A phenylalanine on one of the target's helices is the landmark of this site, lying in a hydrophobic patch beside a long stretch rich in acidic side chains. The target is a PqqD family protein from the Bacteroidota/Chlorobiota group, possibly a single domain of it, and the binder is a nanobody.

Target sequence: MMMRQFEVPGYAAVSDTGFVFLGNTGETFNMNELAKEIYEQFKLHKNTDDIFNYVLENYEVDRQTFERDFDDFINRLLSFGLVKEL

Starting nanobody: QVQLVESGGGLVQPGGSLRLSCAASGFFLSPGAMAWFRQAPGKEREGVSWLGSDYRTTTYVDSVKDRFTISRHNANNTVYLQMNMLKPEDTAIYYCAARERGRKNRPSSEKIYWGQGTQVTVSS

Backbone model:
Amino acid sequence: MMMRQFEVPGYAAVSDTGFVFLGNTGETFNMNELAKEIYEQFKLHKNTDDIFNYVLENYEVDRQTFERDFDDFINRLLSFGLVKEL
Amino acid sequence: QVQLVESGGGLVQPGGSLRLSCAASGFFLSPGAMAWFRQAPGKEREGVSWLGSDYRTTTYVDSVKDRFTISRHNANNTVYLQMNMLKPEDTAIYYCAARERGRKNRPSSEKIYWGQGTQVTVSS
């Protein structure tokens, strides 16, 4: 099991509604409720196990489906510079 | 922004086949369930086929069962509707729909996204 960790860059501004602004590029993004909650957990320095436990306990999704969706989500966040891997 | 874009509609003779595509973009996380709906002239929009949030469970309205197949290509977030043995009564605008995943402890109030539709006409 790999303990991956991610952090939100200091120049990212996140609103309560899931609006994200990157101060370094001026880019803006909108995140749905689940995406926002995961993003906030990166801001709290939660590891992937903590995030998986939270999502599987609180949302209608099985582990196998979420593992794939999470991998896609992370790759998108990395490509847009919304997170950095530690 | 979230967008669902349908394609693959057209004019086809009875007995023919068409494959509709629904490309989903603007989601940071894949939506939960996806579905195809259709609306014929003068009728209410009706469900045709559903793909469950597990991306495996499929359901069809009886009138299309064994003729239509819903499927998903995971790599590009595209859902398809293969329509075989088409009949004049299948003539309609076909819409793709996607629903965000629901929380376990809340009433179902998840946002539903709709495409703009693609016309399918079955006529000799």
């Amino acid at each position: 099991m790999m303990m991956r960790q991610f952090e939100v860059p200091g120049y990212a501004a996140v609103s309560d509604t899931g609006f994200v602004f990157l101060g370094n590029t001026g880019e803006t993004f909108n995140m749905n409720e689940l995406a926002k909650e995961i993003y906030e957990q990166f801001k709290l320095h939660k590891n992937t196990d903590d995030i998986f436990n939270y999502v599987l306990e609180n949302y209608e999704v099985d582990r196998q489906t979420f593992e794939r969706d999470f991998d896609d989500f992370i790759n998108r966040l990395l490509s847009f510079g919304l997170v950095k891997e530690l | 922004q979230v967008q669902l874009v349908e394609s693959g509609g057209g004019l086809v003779q009875p007995g023919g086949s068409l494959r509709l595509s629904c490309a989903a973009s603007g989601f940071f996380l894949s939506p939960g369930a996806m579905a195809w709906f259709r609306q014929a002239p003068g009728k209410e929009r009706e469900g045709v086929s559903w793909l469950g949030s597990d991306y495996r469970t499929t359901t069809y309205v009886d009138s299309v069962k064994d003729r239509f197949t819903i499927s998903r290509h995971n790599a590009n977030n595209t859902v398809y509707l293969q329509m075989n043995m088409l009949k004049p009564e299948d003539t309609a605008i076909y819409y793709c729909a996607a629903r965000e995943r629901g929380r376990k402890n809340r009433p179902s109030s998840e946002k539903i996204y709709w495409g703009q539709g693609t016309q399918v006409t079955v006529s000799s």

Every structure and effect described here comes from computer prediction, not measurement. Numbering is sequential along each chain and follows no antibody scheme.

That phenylalanine is the target's Phe73, and at the start the binder's CDR1 covers it with Phe28 and Leu29. CDR2 sits by the target's Asp62, Thr65 and Asp69, while a strongly basic CDR3 reaches Glu33, Glu37 and the loop around Glu60. Each candidate is compared with the working design, the best one so far.

## Candidate 1: F28I, S30F, R101K

Together, F28I and S30F in CDR1 and R101K in CDR3 are predicted to improve binding. The binder's Ser30 only grazed the target's Asp69, whereas Phe30 settles among the target's Leu34, Ala35, Ile38, Phe66, Phe70 and Phe73, as the binder's Leu29 leaves that area. Ile28 stays on the target's Phe73 and makes backbone hydrogen bonds to its Asn30 and Asn32. Lys101 keeps the salt bridge to the target's Asp69. The added hydrophobic burial may help, though no mutation can be credited separately. All three enter the working design.

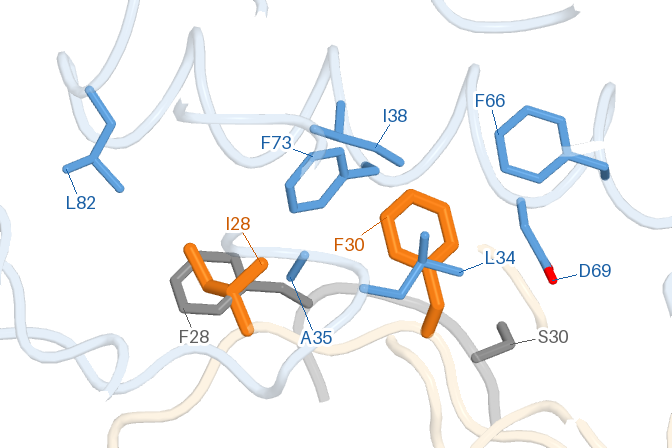
F28I and S30F near the target's Leu34, Phe66 and Phe73, with old side chains gray, new ones orange and target residues blue. Only one of the repeated predictions is pictured each time, with dashes for its possible hydrogen bonds; the text counts only contacts that most of the models share.

## Candidate 2: K101R

Reverting with K101R is predicted to leave binding about the same. Both side chains pack on the target's Val61 and pair with its Asp69. Arginine gives up the target's Leu34 for Tyr59 and a hydrogen bond to the Glu60 backbone, apparently an even trade. Lys101 stays.

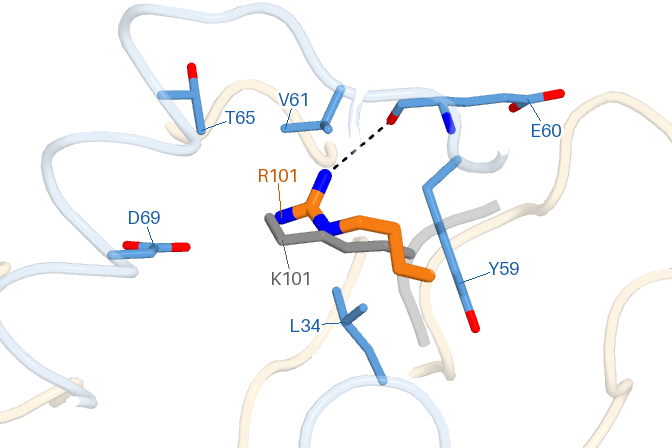
K101R among the target's Leu34, Tyr59, Glu60, Val61 and Asp69.

## Candidate 3: G102R

G102R, in CDR3, is predicted to improve binding greatly. Glycine offered only a backbone hydrogen bond to the target's Glu60. Arginine keeps it, lies along the glutamate and forms a salt bridge, while the binder's Glu100 and Tyr113 gain contact with the target's Asn32. A long polar side chain probably supplies contact that glycine cannot, and may also steady the loop. Arg102 joins the working design.

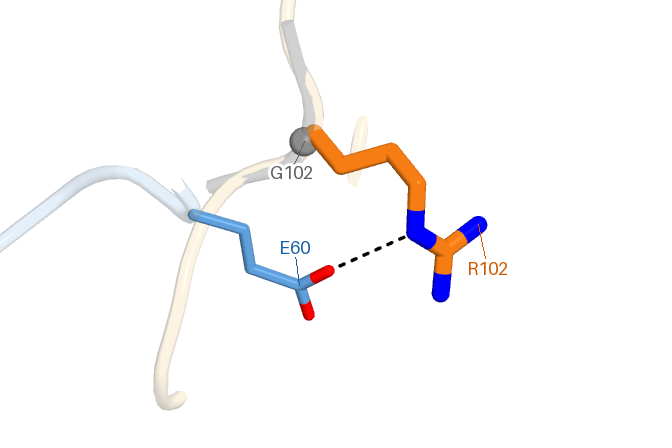
G102R beside the target's Glu60.

## Candidate 4: R102Q

With R102Q, predicted binding is essentially unchanged. Glutamine loses the salt bridge but retains the packing and backbone hydrogen bond with the target's Glu60. This suggests that arginine's advantage over glycine owes little to its charge. The working design keeps Arg102.

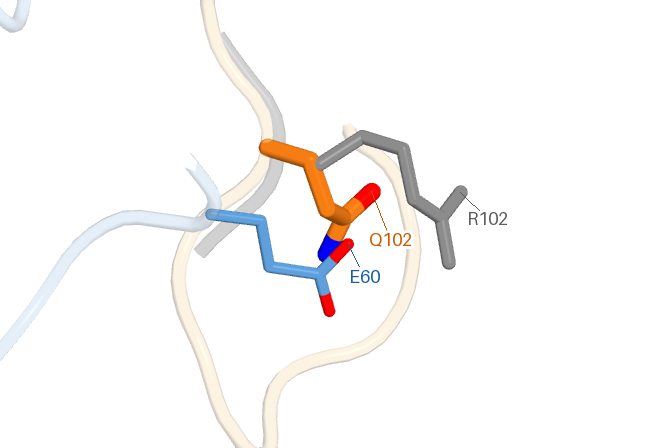
R102Q next to the target's Glu60.

## Candidate 5: I28K

The CDR1 mutation I28K is predicted to impair binding severely. Isoleucine rested on the target's Phe29, Met31, Phe73, Phe80 and Leu82, with backbone hydrogen bonds alongside. Lysine abandons all of this for a salt bridge to the target's Asp72. A surface ion pair is probably poor compensation for uncovering a hydrophobic patch, and Ile28 remains.

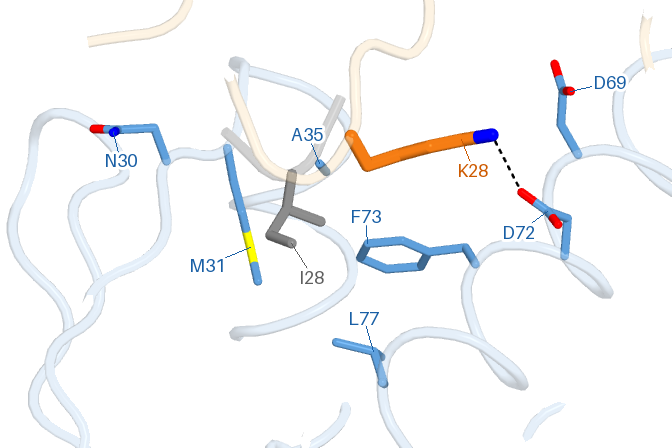
I28K with the target's Met31, Asp72, Phe73 and Leu77.

## Candidate 6: G26L, D54L, Y55K

Combining G26L in CDR1 with D54L and Y55K in CDR2 is predicted to impair binding. Leu26 keeps glycine's backbone hydrogen bond to the target's Asn30. Leu54 reaches the target's Glu60, Val61 and Thr65, where aspartate hardly made contact. Position 55 exchanges tyrosine's packing on the target's Asp69 for a lysine salt bridge to Asp62. These contacts look reasonable and do not explain the decline. None of the mutations is kept.

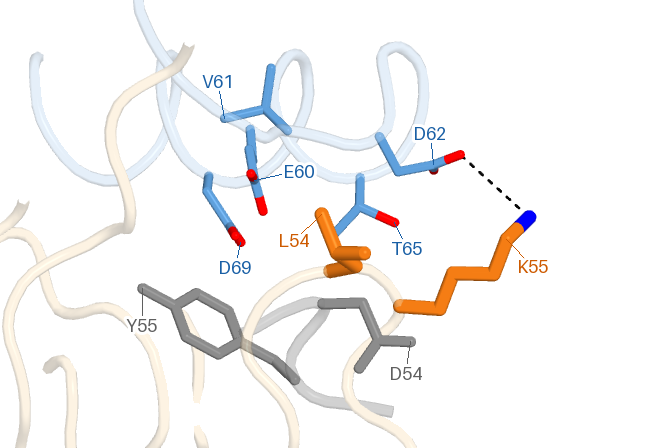
D54L and Y55K near the target's Glu60, Val61, Asp62, Thr65 and Asp69.

## Candidate 7: R102W

R102W is predicted to impair binding sharply. Arginine engaged the target's Glu60 through both backbone and side chain, but with tryptophan no reliable binding arrangement emerges. Since arginine and glutamine both serve here, the bulky, rigid ring may be the difficulty. Arg102 is retained.

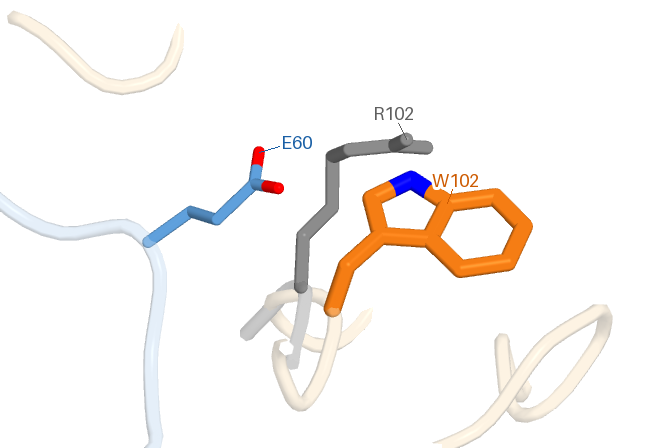
R102W at the target's Glu60.

## Candidate 8: G26A, P31R

The CDR1 pair G26A and P31R is predicted to impair binding heavily. Ala26 loses glycine's backbone hydrogen bond to the target's Asn30, and Arg31, replacing a proline with only marginal contact, finds no stable partner. The binder's Ile28 also lets go of the target's Leu82, and Leu29 of its Arg76. The loop seems to sit less well, though either mutation could be responsible. Both are dropped.

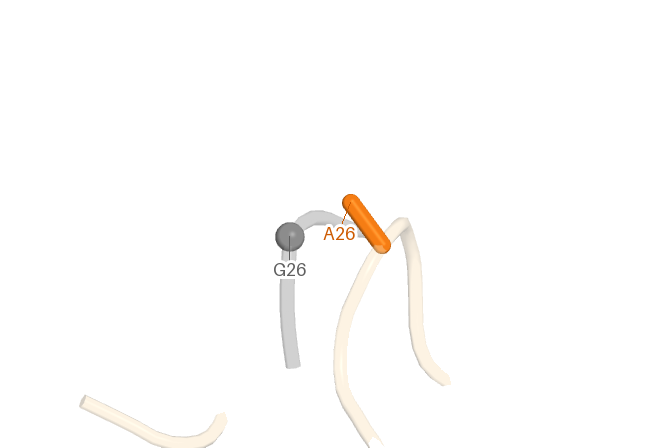
G26A, with no target residue close enough to be drawn.

## Candidate 9: L29D, R103E

A large loss of binding is predicted for L29D in CDR1 with R103E in CDR3, and the nanobody can no longer be placed with confidence. Leu29 had touched the target's Asn32 and Arg76, while Arg103 formed salt bridges to its Glu33 and Glu37 and hydrogen-bonded to its Tyr59. Adding carboxylates against an acidic surface plausibly causes repulsion, especially at 103, but the two effects cannot be separated. The working design stands.

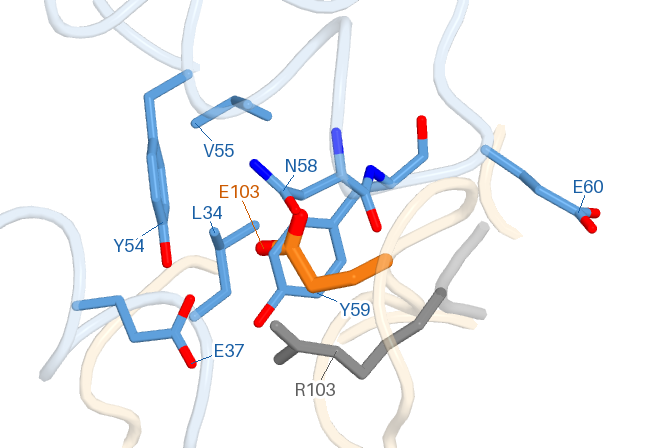
R103E laid onto the earlier design's pose, near the target's Glu37, Tyr54 and Tyr59.

## Candidate 10: G26L, K104R, Y113R

G26L in CDR1, with K104R and Y113R in CDR3, is predicted to impair binding greatly. This time Leu26 loses the backbone hydrogen bond to the target's Asn30, and Arg113 gives up tyrosine's packing on its Asn32. Arg104 preserves lysine's contacts and adds hydrogen bonds to the target's backbone at Glu57 and Tyr59. The losses may outweigh those additions, although arginine itself is not cleared. Nothing is carried forward.

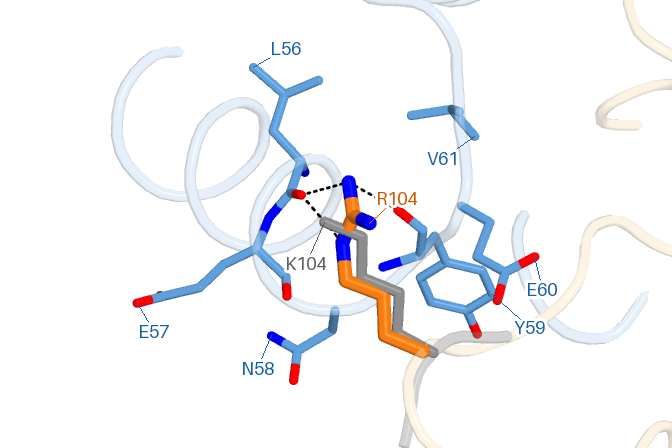
K104R against the target's Leu56, Glu57, Asn58, Tyr59 and Glu60.

## Candidate 11: K101R, R102S

Making K101R and R102S together is predicted to impair binding. Arg101 again trades the target's Leu34 for the Glu60 backbone, and Ser102 still touches that glutamate but has no salt bridge. K101R was neutral earlier, albeit beside Gly102, so suspicion falls on serine, which may be too short to match arginine or glutamine. Lys101 and Arg102 stay.

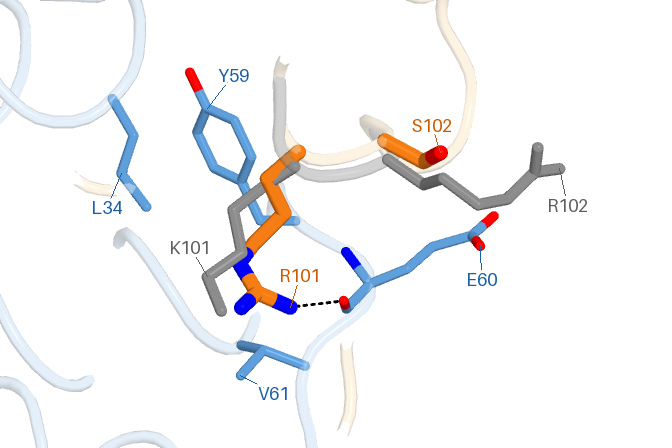
K101R and R102S by the target's Leu34, Tyr59, Glu60 and Val61.

## Candidate 12: R56L, R102M

R56L in CDR2 plus R102M is predicted to impair binding. The binder's Arg56 only brushed the target's Thr65, and leucine makes no lasting contact. Met102 keeps the packing and backbone bond with the target's Glu60 but not the salt bridge, much as glutamine did. The cost could lie in methionine's nonpolar tip or in removing two positive charges near an acidic face. Neither mutation is adopted.

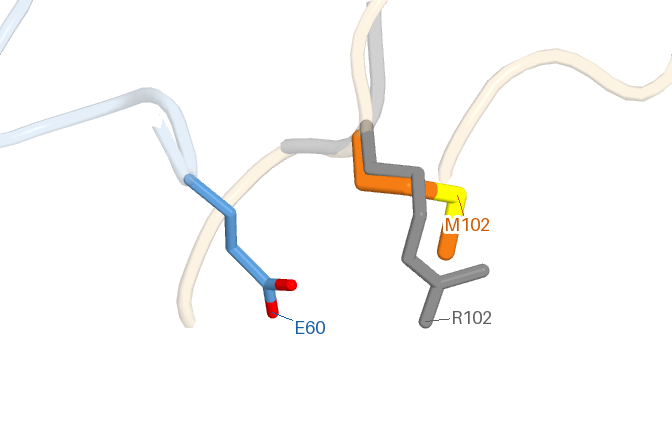
R102M alongside the target's Glu60.

## Candidate 13: D54L

On its own, D54L is predicted to impair binding severely. Aspartate scarcely reached the target's Thr65, and leucine merely skims its Val61, Asp62 and Thr65. The binder's Glu100 loses hydrogen bonds to the target's Asn32 and Glu33, but the contacts hardly explain so large an effect. Asp54 may help shape CDR2, which would also fit the milder decline of candidate 6. It stays in place.

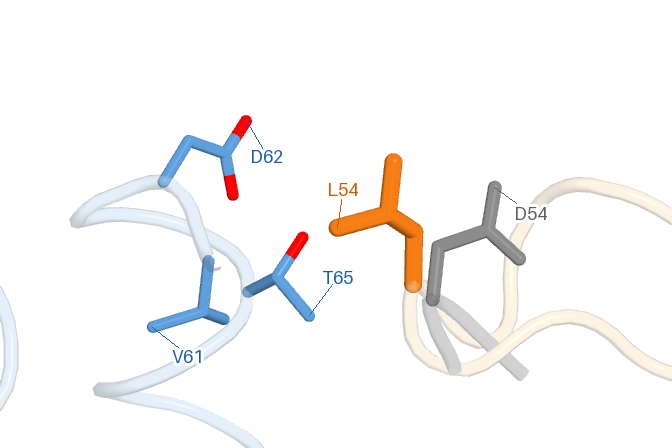
D54L near the target's Val61, Asp62 and Thr65.

## Candidate 14: R102H, R103G

In CDR3, R102H with R103G is predicted to impair binding greatly. His102 leaves the target's Glu60, backbone hydrogen bond included, and turns to its Glu33 and Tyr59. Gly103 cannot replace arginine's salt bridges to the target's Glu33 and Glu37. The loop has probably lost its register along with its charge, and both arginines are kept.

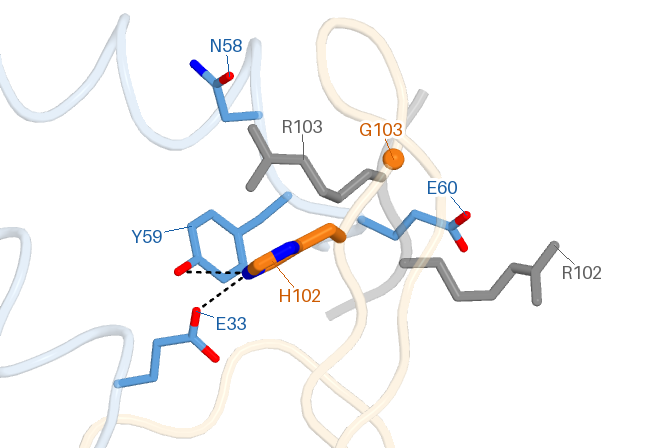
R102H and R103G near the target's Glu33, Asn58, Tyr59 and Glu60, with the old binder laid onto the new pose.

## Candidate 15: F30N, P31L

F30N and P31L, both in CDR1, are predicted to improve binding. The nanobody shifts on the target. Where Phe30 was buried, the binder's Asn30 hydrogen-bonds to the target's Asp69, Asp72 and Arg76, and Leu31 makes no persistent contact. The binder's Leu29 returns to the target's Leu34, and Ile28 gains its Leu77 and a backbone hydrogen bond to Arg76, while positions 26 and 27 lose contacts.

Leu29 apparently takes over the hydrophobic role, leaving asparagine's amide, both donor and acceptor, to suit the charged rim. Removing proline may permit the rearrangement, but neither mutation is tested alone. Both enter the working design.

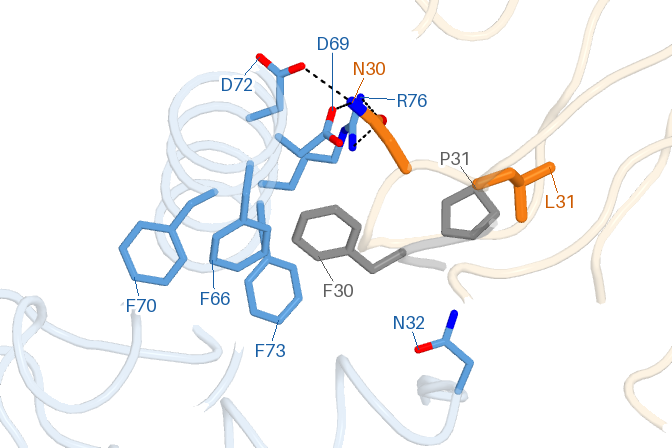
F30N and P31L near the target's Asp69, Asp72, Phe73 and Arg76.

## Candidate 16: A33S, K104L

Pairing A33S in CDR1 with K104L in CDR3 is predicted to impair binding drastically, leaving no dependable model of the complex. The binder's Ala33 had no regular contact, whereas Lys104 lay along the target's Glu57 to Glu60 and hydrogen-bonded to the backbone of its Leu56 and Asn58. Leucine has no side-chain donor, making it the likelier cause. The working design is unchanged.

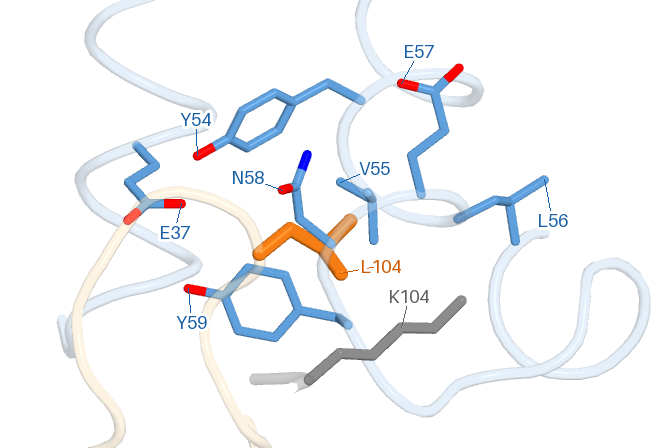
K104L laid onto the earlier design's pose, by the target's Leu56, Glu57, Asn58 and Tyr59.

## Candidate 17: K104L, K111P

K104L with K111P, both in CDR3, is also predicted to impair binding severely, again without a credible placement. Lys111 had no stable target contact, though proline could distort the loop. The recurrence of K104L suggests that lysine's hold on the target's Leu56 to Glu60 segment matters, even without a single-mutation test. Both lysines remain.

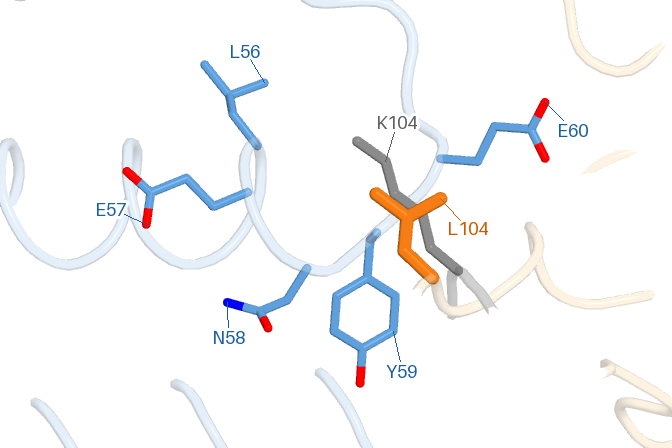
K104L with the target's Leu56, Glu57, Asn58, Tyr59 and Glu60.

## The resulting design and its site

The best design is candidate 15, which differs from the start by F28I, S30N, P31L, R101K and G102R. It is predicted to bind far better than the starting nanobody, with moderate confidence in the modelled interface.

Final nanobody: QVQLVESGGGLVQPGGSLRLSCAASGFILNLGAMAWFRQAPGKEREGVSWLGSDYRTTTYVDSVKDRFTISRHNANNTVYLQMNMLKPEDTAIYYCAAREKRRKNRPSSEKIYWGQGTQVTVSS

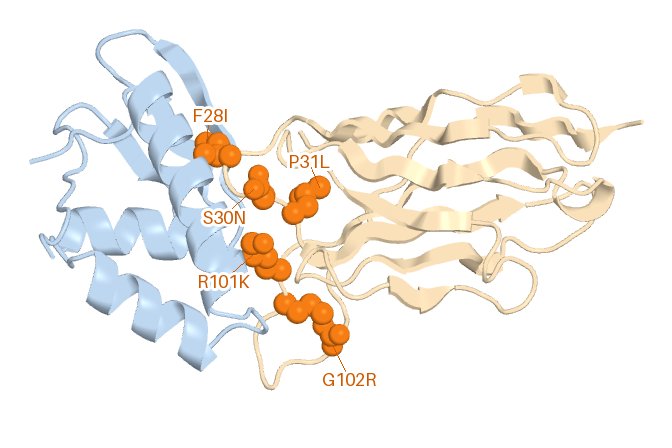
The whole final complex, with the target pale blue, the binder pale orange and side chains that differ from the start as orange spheres.

The predictions favor hydrophobic CDR1 side chains on the patch around the target's Phe73, with Ile28 on Phe29, Met31 and Leu77, and Leu29 on Leu34 and Ala35. In that arrangement, the binder's position 30 suits a polar amide between the target's Asp69, Asp72 and Arg76. In CDR2, Tyr55 meets the target's Asp69 and Arg56 its Asp62.

Along the acidic stretch, they favor a basic CDR3: lysine or arginine at 101 for the target's Asp69, a long polar residue such as arginine or glutamine at 102 for Glu60, arginine at 103 for Glu33 and Glu37, and lysine at 104 for the backbone near Leu56.

The clearest things to avoid are lysine at binder position 28, tryptophan at 102 and leucine in place of Asp54. Combined mutations also argue, less directly, against adding acidic residues at 29 and 103 or stripping the basic side chains from 103 and 104.